# Editing a minibinder against an LpdD-like domain

The starting design was a 93-residue minibinder that laid its second and third helices across a largely helical face of its target, an LpdD-like chaperone-like domain-containing protein from Propionispora. All structures and outcomes here were computed, and none was measured in an assay.

Target sequence: MKTIELTKGSGRTKVTLICDRMGTGLVVRIFNEAEHIGAVAVGEYDHAHERASCSLINRLGHKDDVIALPVAHRIARKTKNPVCVIAGVHLDNITPSEISVLTYGYEKLVDEMLGMLEAGVI

Starting binder: GEEELAEDIMEVLEELAEETDDEELRQILLYMLLGVEQEYNMAKRDGDDFEEFFGIVKYFFGYYEDFLGYHLRNFPRELREEFERLLEELRRQ

Co-folded model of the target and the binder:
């Protein structure tokens, strides 16, 4: 099996992460019920300098880069392999409290995914 | 130093989010703040190496440069001047 699928939260702040292998790298989607392609971030690890770096494409009218970029950086840093993160999260009239819960949610999903990768689940 | 600059950046992002009446800007700033806080935590764990943190912040400020610039006109002068000072310091990183 090449796919991890994880969900965190309930109601308005429910968020899903799907991770697929692609060679040595990963394709990671982060989305809620309003799933879409909002931003794409590609992270990679420079072994010579021991640093991760990322490139970002943000779609017009979408602000999912604030999600995709830090996630891609963290995954590339932790796995030391390339990753493509696709973020598509939207909530009408989202409150500051909901932003905190949602962010905590997908950050925990990334932690769980990284743990499963270390354990060889995929 | 670099740590103080990183902390100042997060503090200004929080202040901008608190001051703005624009809901879209507030949402972007809060997501941005929470994301760079994670980057700060990684930098602290990695021996206070903030190069990657500053790289991420530079990407965000580059992407939102015109949008932030438009809204900065409506902030208290002291906050606007602090943000502009931090941008200049960031460019040196």
């Amino acid at each position: 099996m090449k796919t991890i699928e994880l969900t965190k939260g309930s109601g308005r702040t429910k968020v899903t992460l799907i991770c697929d292998r692609m060679g040595t790298g990963l394709v990671v989607r982060i989305f809620n019920e309003a799933e879409h392609i909002g931003a794409v971030a590609v992270g990679e690890y420079d072994h010579a300098h021991e640093r991760a770096s990322c490139s970002l494409i943000n779609r017009l009218g979408h602000k999912d880069d604030v999600i995709a970029l830090p996630v891609a950086h963290r995954i590339a840093r932790k796995t030391k392999n390339p990753v493509c993160v696709i973020a598509g999260v939207h909530l009408d009239n989202i409150t500051p409290s909901e932003i905190s819960v949602l962010t905590y949610g997908y950050e925990k999903l990334v932690d769980e995914m990284l743990g499963m990768l270390e354990a060889g689940v995929i | 130093g670099e740590e103080e600059l990183a902390e100042d950046i997060m503090e200004v992002l929080e202040e901008l989010a608190e001051e703005t009446d624009d809901e879209e800007l507030r949402q972007i700033l809060l997501y941005m703040l929470l994301g760079v806080e994670q980057e700060y935590n990684m930098a602290k764990r990695d021996g206070d190496d903030f190069e990657e943190f500053f790289g991420i912040v530079k990407y965000f400020f580059g992407y939102y440069e015109d949008f932030l610039g438009y809204h900065l006109r409506n902030f208290p002068r002291e906050l606007r001047e602090e943000f502009e000072r931090l941008l200049e310091e960031l460019r040196r990183q």

Binder helix 2 set L30, Y31 and L34 against target I99 and its neighbours. Helix 3 placed I56, Y59 and F60 around target L69, while acidic binder residues paired with target R51, K63 and R77. Each step edited the incumbent, the best design so far, and was compared with it.

## Step 1: E37->Q/Y59->H/Y64->R

E37->Q/Y59->H/Y64->R was expected to strengthen the complex and gave the new incumbent. On helix 3, R64 replaced tyrosine's hydrogen bond to target D65 with a salt bridge. H59 kept target L69, added L56 and hydrogen-bonded to the C54 backbone. Position 37 made no lasting contact either way. The new polar pairings may have helped, but neither was isolated.

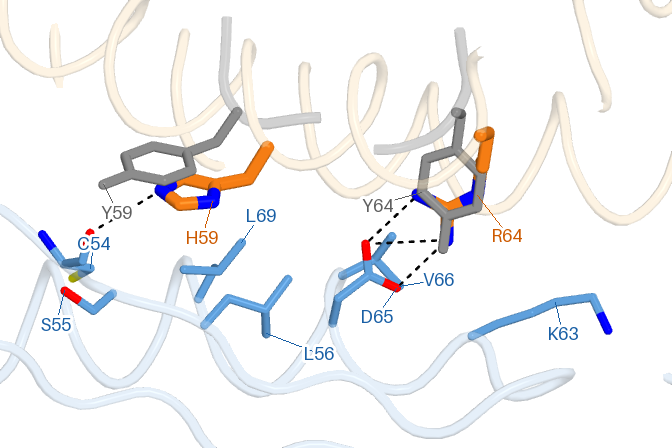
Y64->R and Y59->H near target C54, L56, D65 and L69, with old side chains gray, new ones orange and target residues blue. Throughout, dashed lines are the polar contacts of just the one model drawn; the text goes by what most predictions agree on, which may be fewer bonds.

## Step 2: R64->H

Checked in silico, R64->H looked like a large downgrade. The salt bridge to target D65 became a hydrogen bond. Histidine is shorter and mostly neutral, suggesting that this aspartate prefers a long, positively charged partner.

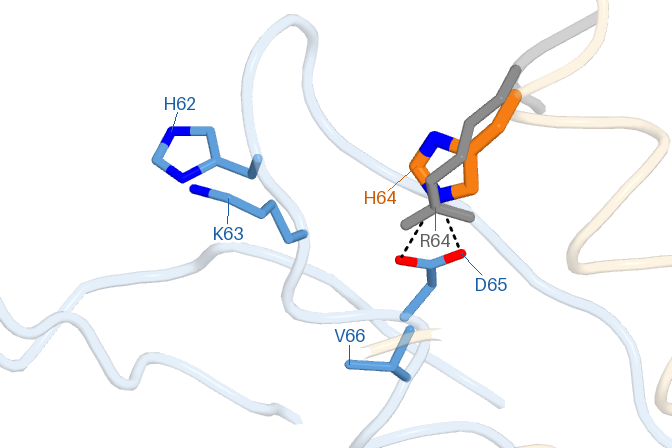
R64->H beside target K63, D65 and V66.

## Step 3: Y31->S/R45->K

Following Y31->S/R45->K, the binder was predicted to bind far more weakly. On helix 2, tyrosine had spanned target K63, V66, I94 and I99, whereas the small serine reached only V66. Neither residue at position 45 held a persistent contact.

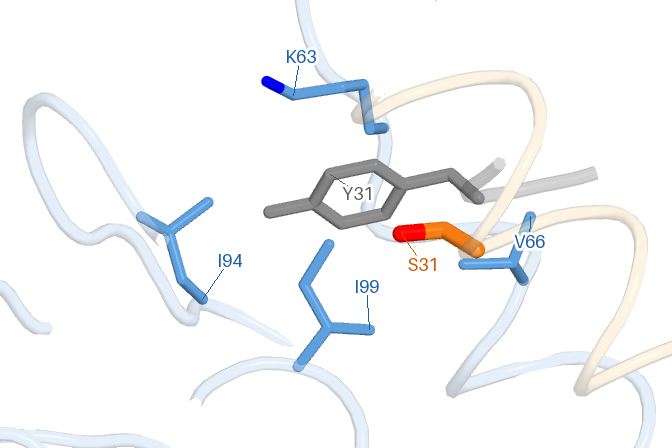
Y31->S among target K63, V66, I94 and I99.

## Step 4: Y31->S

Predicted affinity for Y31->S alone was compromised. Serine merely grazed target K63 and V66, so losing the ring's broad coverage probably carried a cost of its own. The contacts did not explain the steeper fall when R45->K accompanied it.

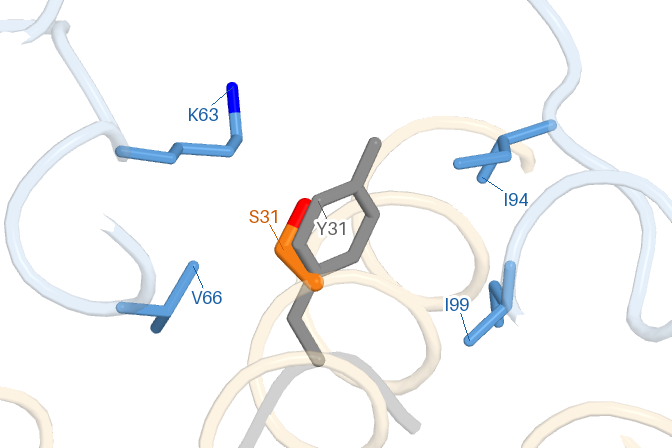
Y31->S with target K63, V66, I94 and I99.

## Step 5: E39->M/I56->L/H59->F

E39->M/I56->L/H59->F was expected to weaken the complex. M39 lost glutamate's hydrogen bond to target H73, and L56 kept H73 but left C54 and L69. F59 reached target D65 but, lacking a polar group, gave up the bond to the C54 backbone. Any of these losses could have contributed.

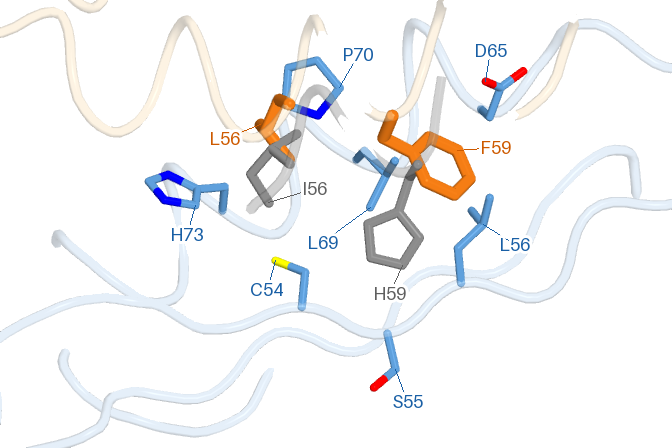
H59->F and I56->L near target C54, L56, L69 and H73.

## Step 6: E39->A/N41->R/E52->D

In silico, E39->A/N41->R/E52->D looked like an upgrade, and it became the incumbent. R41 brought an idle helix 2 position into a salt bridge with target E107. D52 lost hydrogen bonds to target A52 and H73 but paired with both R51 and R77. A39 withdrew from target P70 and H73. The added charge pairs plausibly outweighed these losses.

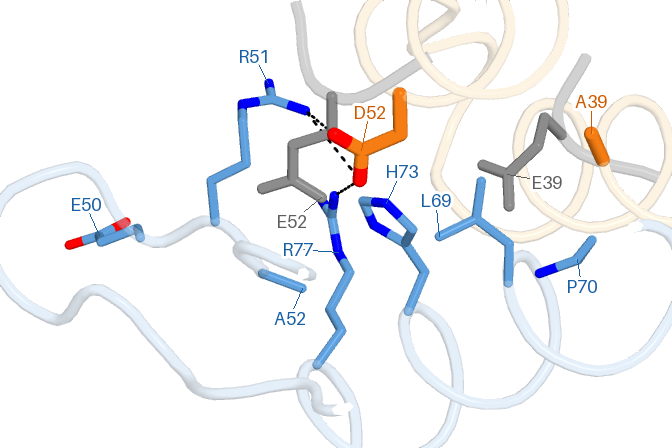
E52->D and E39->A near target R51, P70, H73 and R77.

## Step 7: L30->I/F60->A

With L30->I/F60->A, modelled binding was far weaker. I30 retained target I94 and I99 but lost T95 and P96. Alanine abandoned everything F60 had covered: target D65, V66, L69 and P70. Removing that ring was the likelier cause, although the edits were not separated.

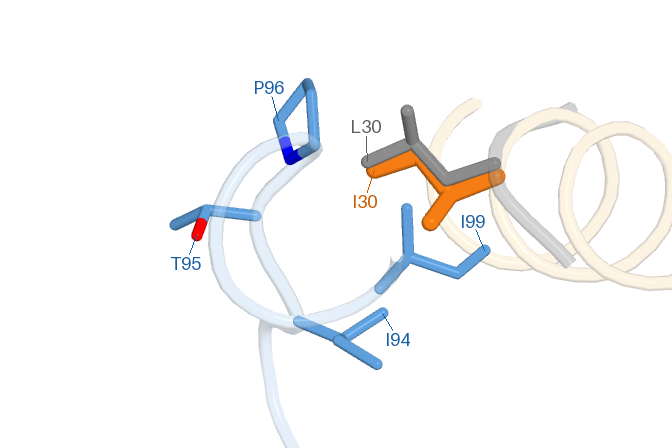
L30->I against target I94, T95, P96 and I99.

## Step 8: Q27->Y/E51->W

Predicted affinity for Q27->Y/E51->W fell sharply. On helix 2, Q27 had hydrogen-bonded to the backbone of target loop residues N93 and I94; tyrosine only leaned on N93. W51 still touched target R51 but could not form a salt bridge. Aromatic bulk seemed a poor substitute for these polar pairings.

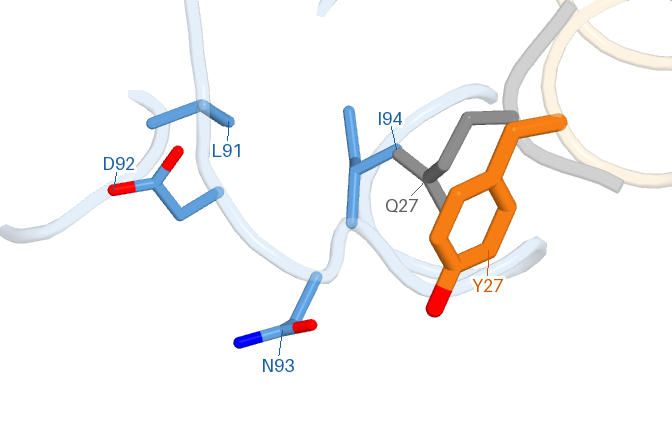
Q27->Y beside target N93 and I94.

## Step 9: M42->F

M42->F was expected to strengthen the complex and was carried forward. Methionine, late in helix 2, had touched only target P70, while phenylalanine also reached V71, R74 and E107. The broad ring probably covered more nonpolar surface, including the hydrocarbon stems of the two charged residues.

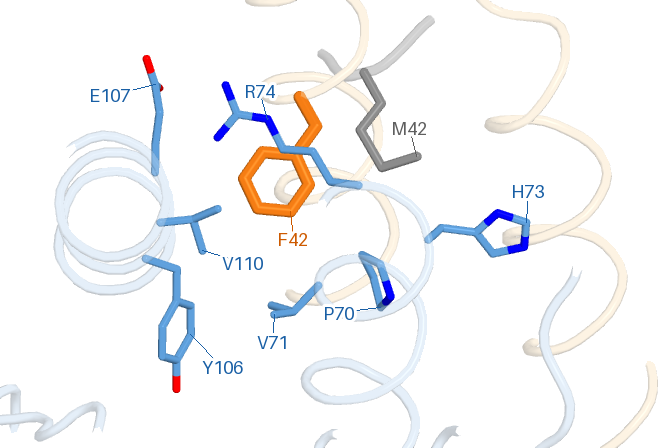
M42->F among target P70, V71, R74 and E107.

## Step 10: Y31->L/H59->Q

Evaluated in silico, Y31->L/H59->Q looked like a major downgrade. L31 touched target K63 and L91 but lost I94 and the hydrogen bond that tyrosine now made to the L91 backbone. Q59 kept target L69 while losing L56 and histidine's bond to D65. Each edit thus removed both a ring and a polar link.

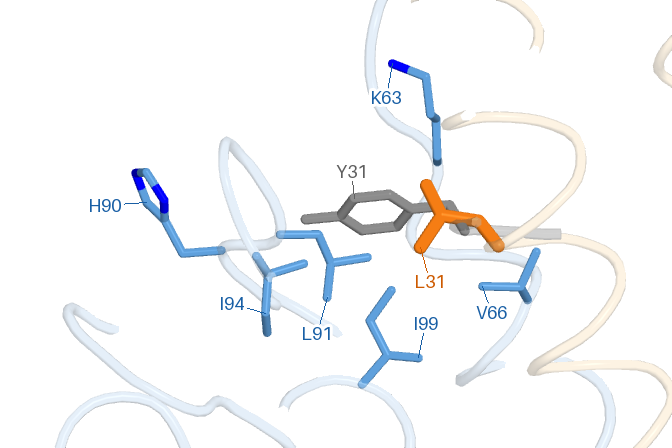
Y31->L near target K63, L91 and I94.

## Step 11: L33->V/F60->Y/Y63->L

Following L33->V/F60->Y/Y63->L, the binder was predicted to bind more weakly. The shorter V33 no longer reached target I99, and L63 exchanged target N58 for D65. Y60 hydrogen-bonded to the target V66 backbone but left D65 and P70, perhaps trading away useful nonpolar contact.

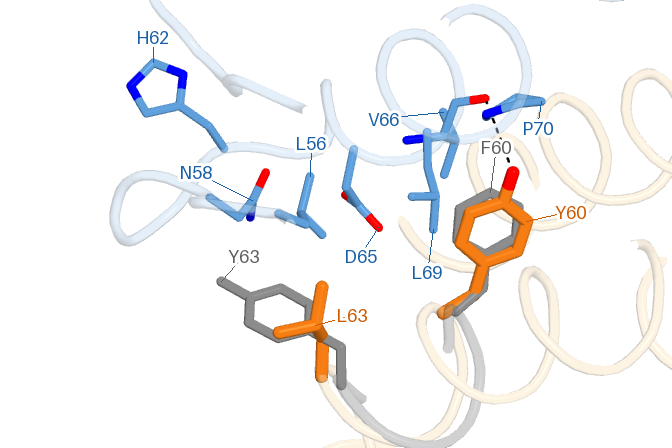
F60->Y and Y63->L near target N58, D65, V66 and P70.

## Step 12: I56->L

Computed affinity for I56->L was reduced. Leucine kept target L69 and P70 but lost H73. It had also touched fewer residues in step 5, suggesting that isoleucine's branching near the backbone fits this site better.

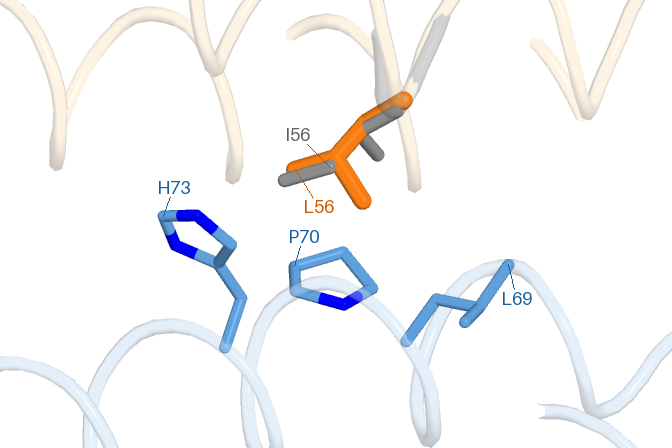
I56->L against target L69, P70 and H73.

## Step 13: L30->W/L34->V

L30->W/L34->V was expected to weaken the complex. W30 still met target I94, P96 and I99, and V34 still met I99, so the edited residues' contacts did not explain the result. Elsewhere, binder F42 lost target V71, possibly reflecting a shifted helix.

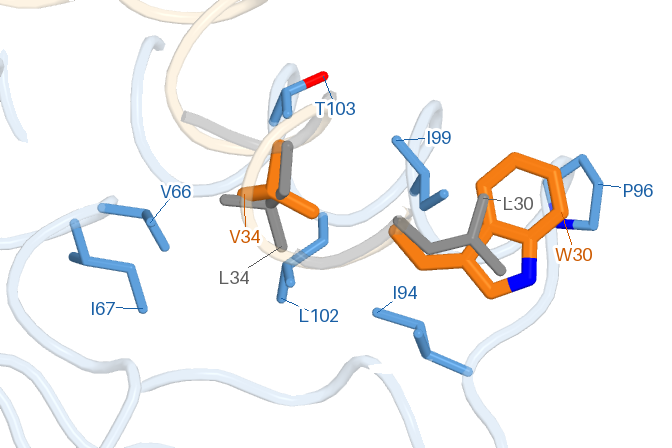
L34->V and L30->W near target I94, P96 and I99.

## Step 14: L30->V/F42->E/E51->D

In silico, L30->V/F42->E/E51->D looked like a severe downgrade. V30 retained only target I99, and D51 lost an already faint contact with target R51. E42 touched only target R74, surrendering P70, V71 and E107. Shrinking two hydrophobic contacts together probably accounted for much of the loss.

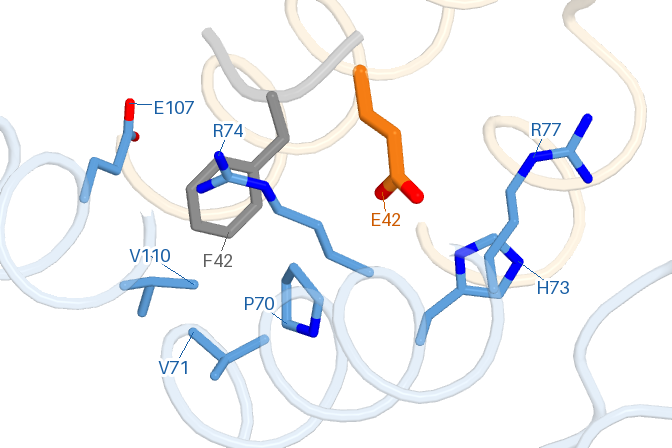
F42->E among target P70, V71, R74 and E107.

## Step 15: Y31->A/R45->E

After Y31->A/R45->E, predicted binding was much weaker. A31 touched target K63 and V66 but lost I94 and the L91 backbone bond. R45 had by now formed salt bridges with target E107 and D111, despite lying near R74; glutamate paired with R74 and K78 instead. These new bridges did not rescue a design lacking the ring at position 31.

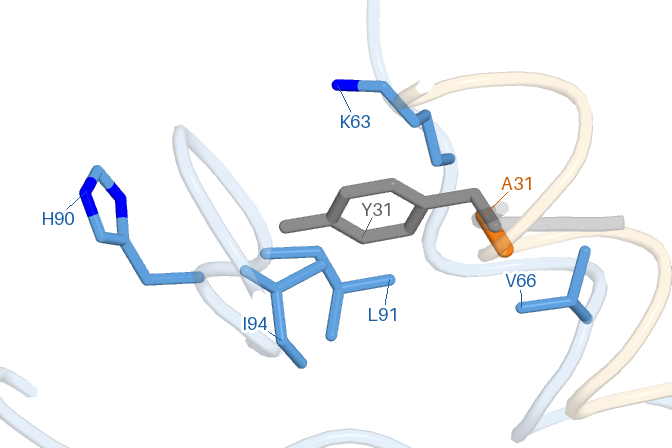
Y31->A near target K63, V66, L91 and I94.

## Step 16: Q38->L/D52->S

Predicted affinity for Q38->L/D52->S improved, making this the incumbent. On helix 2, leucine lay against target Y106 and E107, where glutamine had met T103 and Y106. S52 gave up the salt bridge to target R77 and only brushed that region. A nonpolar group against the Y106 ring may have helped, though neither edit was tested alone.

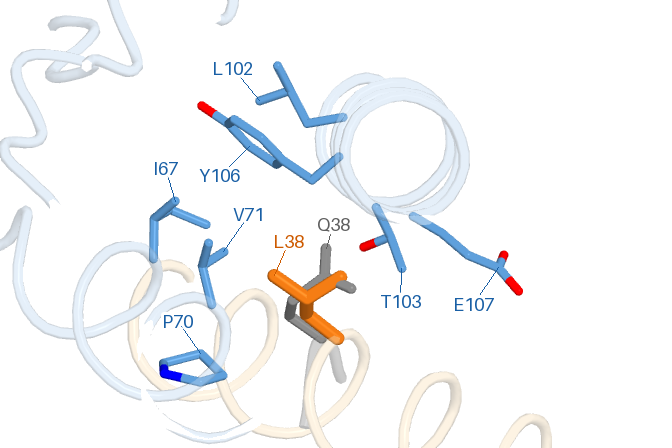
Q38->L beside target T103, Y106 and E107.

## Step 17: L38->D/F60->Y

L38->D/F60->Y was expected to weaken the complex greatly. D38 gained contacts, including a hydrogen bond to target Y106, but put a negative charge beside E107. Y60 again bonded to the target V66 backbone and lost P70. Charge repulsion and poorer nonpolar contact could both have contributed.

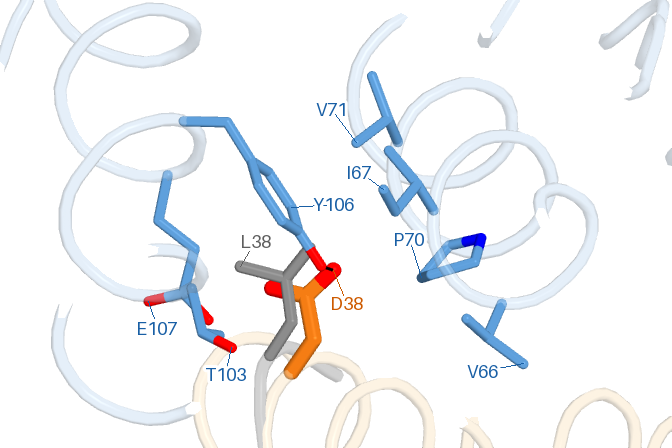
L38->D near target P70, T103, Y106 and E107.

## Step 18: Y31->W/L34->M/Q37->E

Checked in silico, Y31->W/L34->M/Q37->E looked like a wash, and the incumbent stayed. W31 lost the bond to target L91 but kept K63 and I94 and added V89. M34 exchanged target T103 for Y106, while E37 lost glutamine's hydrogen bond to T103. Retaining a large ring and a long hydrophobic chain may have preserved the fit.

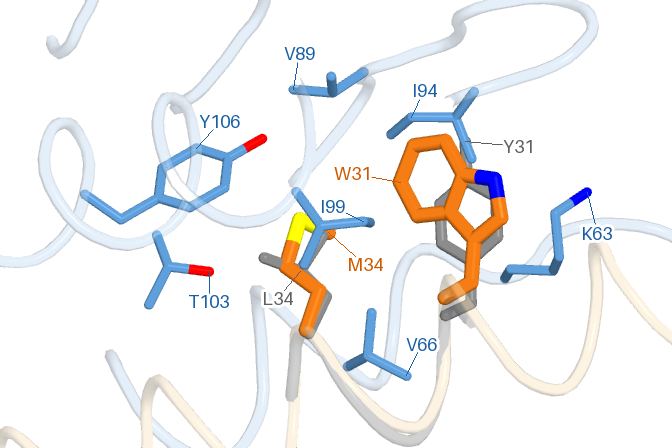
L34->M and Y31->W near target K63, V89, I94, I99 and Y106.

## The final design

The best design came from step 16 and carried Q37, L38, A39, R41, F42, S52, H59 and R64. It was predicted to bind far better than the start, with a confidently modelled interface.

Final binder: GEEELAEDIMEVLEELAEETDDEELRQILLYMLLGVQLAYRFAKRDGDDFESFFGIVKHFFGYREDFLGYHLRNFPRELREEFERLLEELRRQ

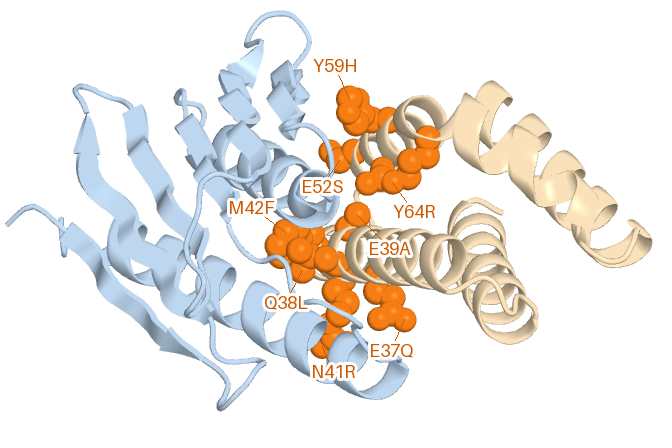
The final complex, with the target pale blue, the binder pale orange and side chains that differ from the start as orange spheres.

## What this target wants

The predictions favored a broad hydrophobic interface. Single edits supported binder Y31 near target K63 and I94, F42 over target P70, V71 and R74, and I56 beside target L69 and H73. Tryptophan at 31 was tolerated in one combination. Grouped edits, with less certainty, supported leucines at 30, 34 and 38 along the target surface from I94 to Y106, and F60 over target V66, L69 and P70.

Among polar partners, the predictions most clearly favored binder R64 opposite target D65. The best design also used R41 and R45 at target E107, Q27 at the target's N93 and I94 backbone, and H59 against target L56 and L69.

The predictions argued against small residues at binder position 31, leucine at 56 and histidine at 64. Combinations that placed acids at 38 or 42, near target E107, or replaced F60 also fared poorly, even when they added hydrogen bonds.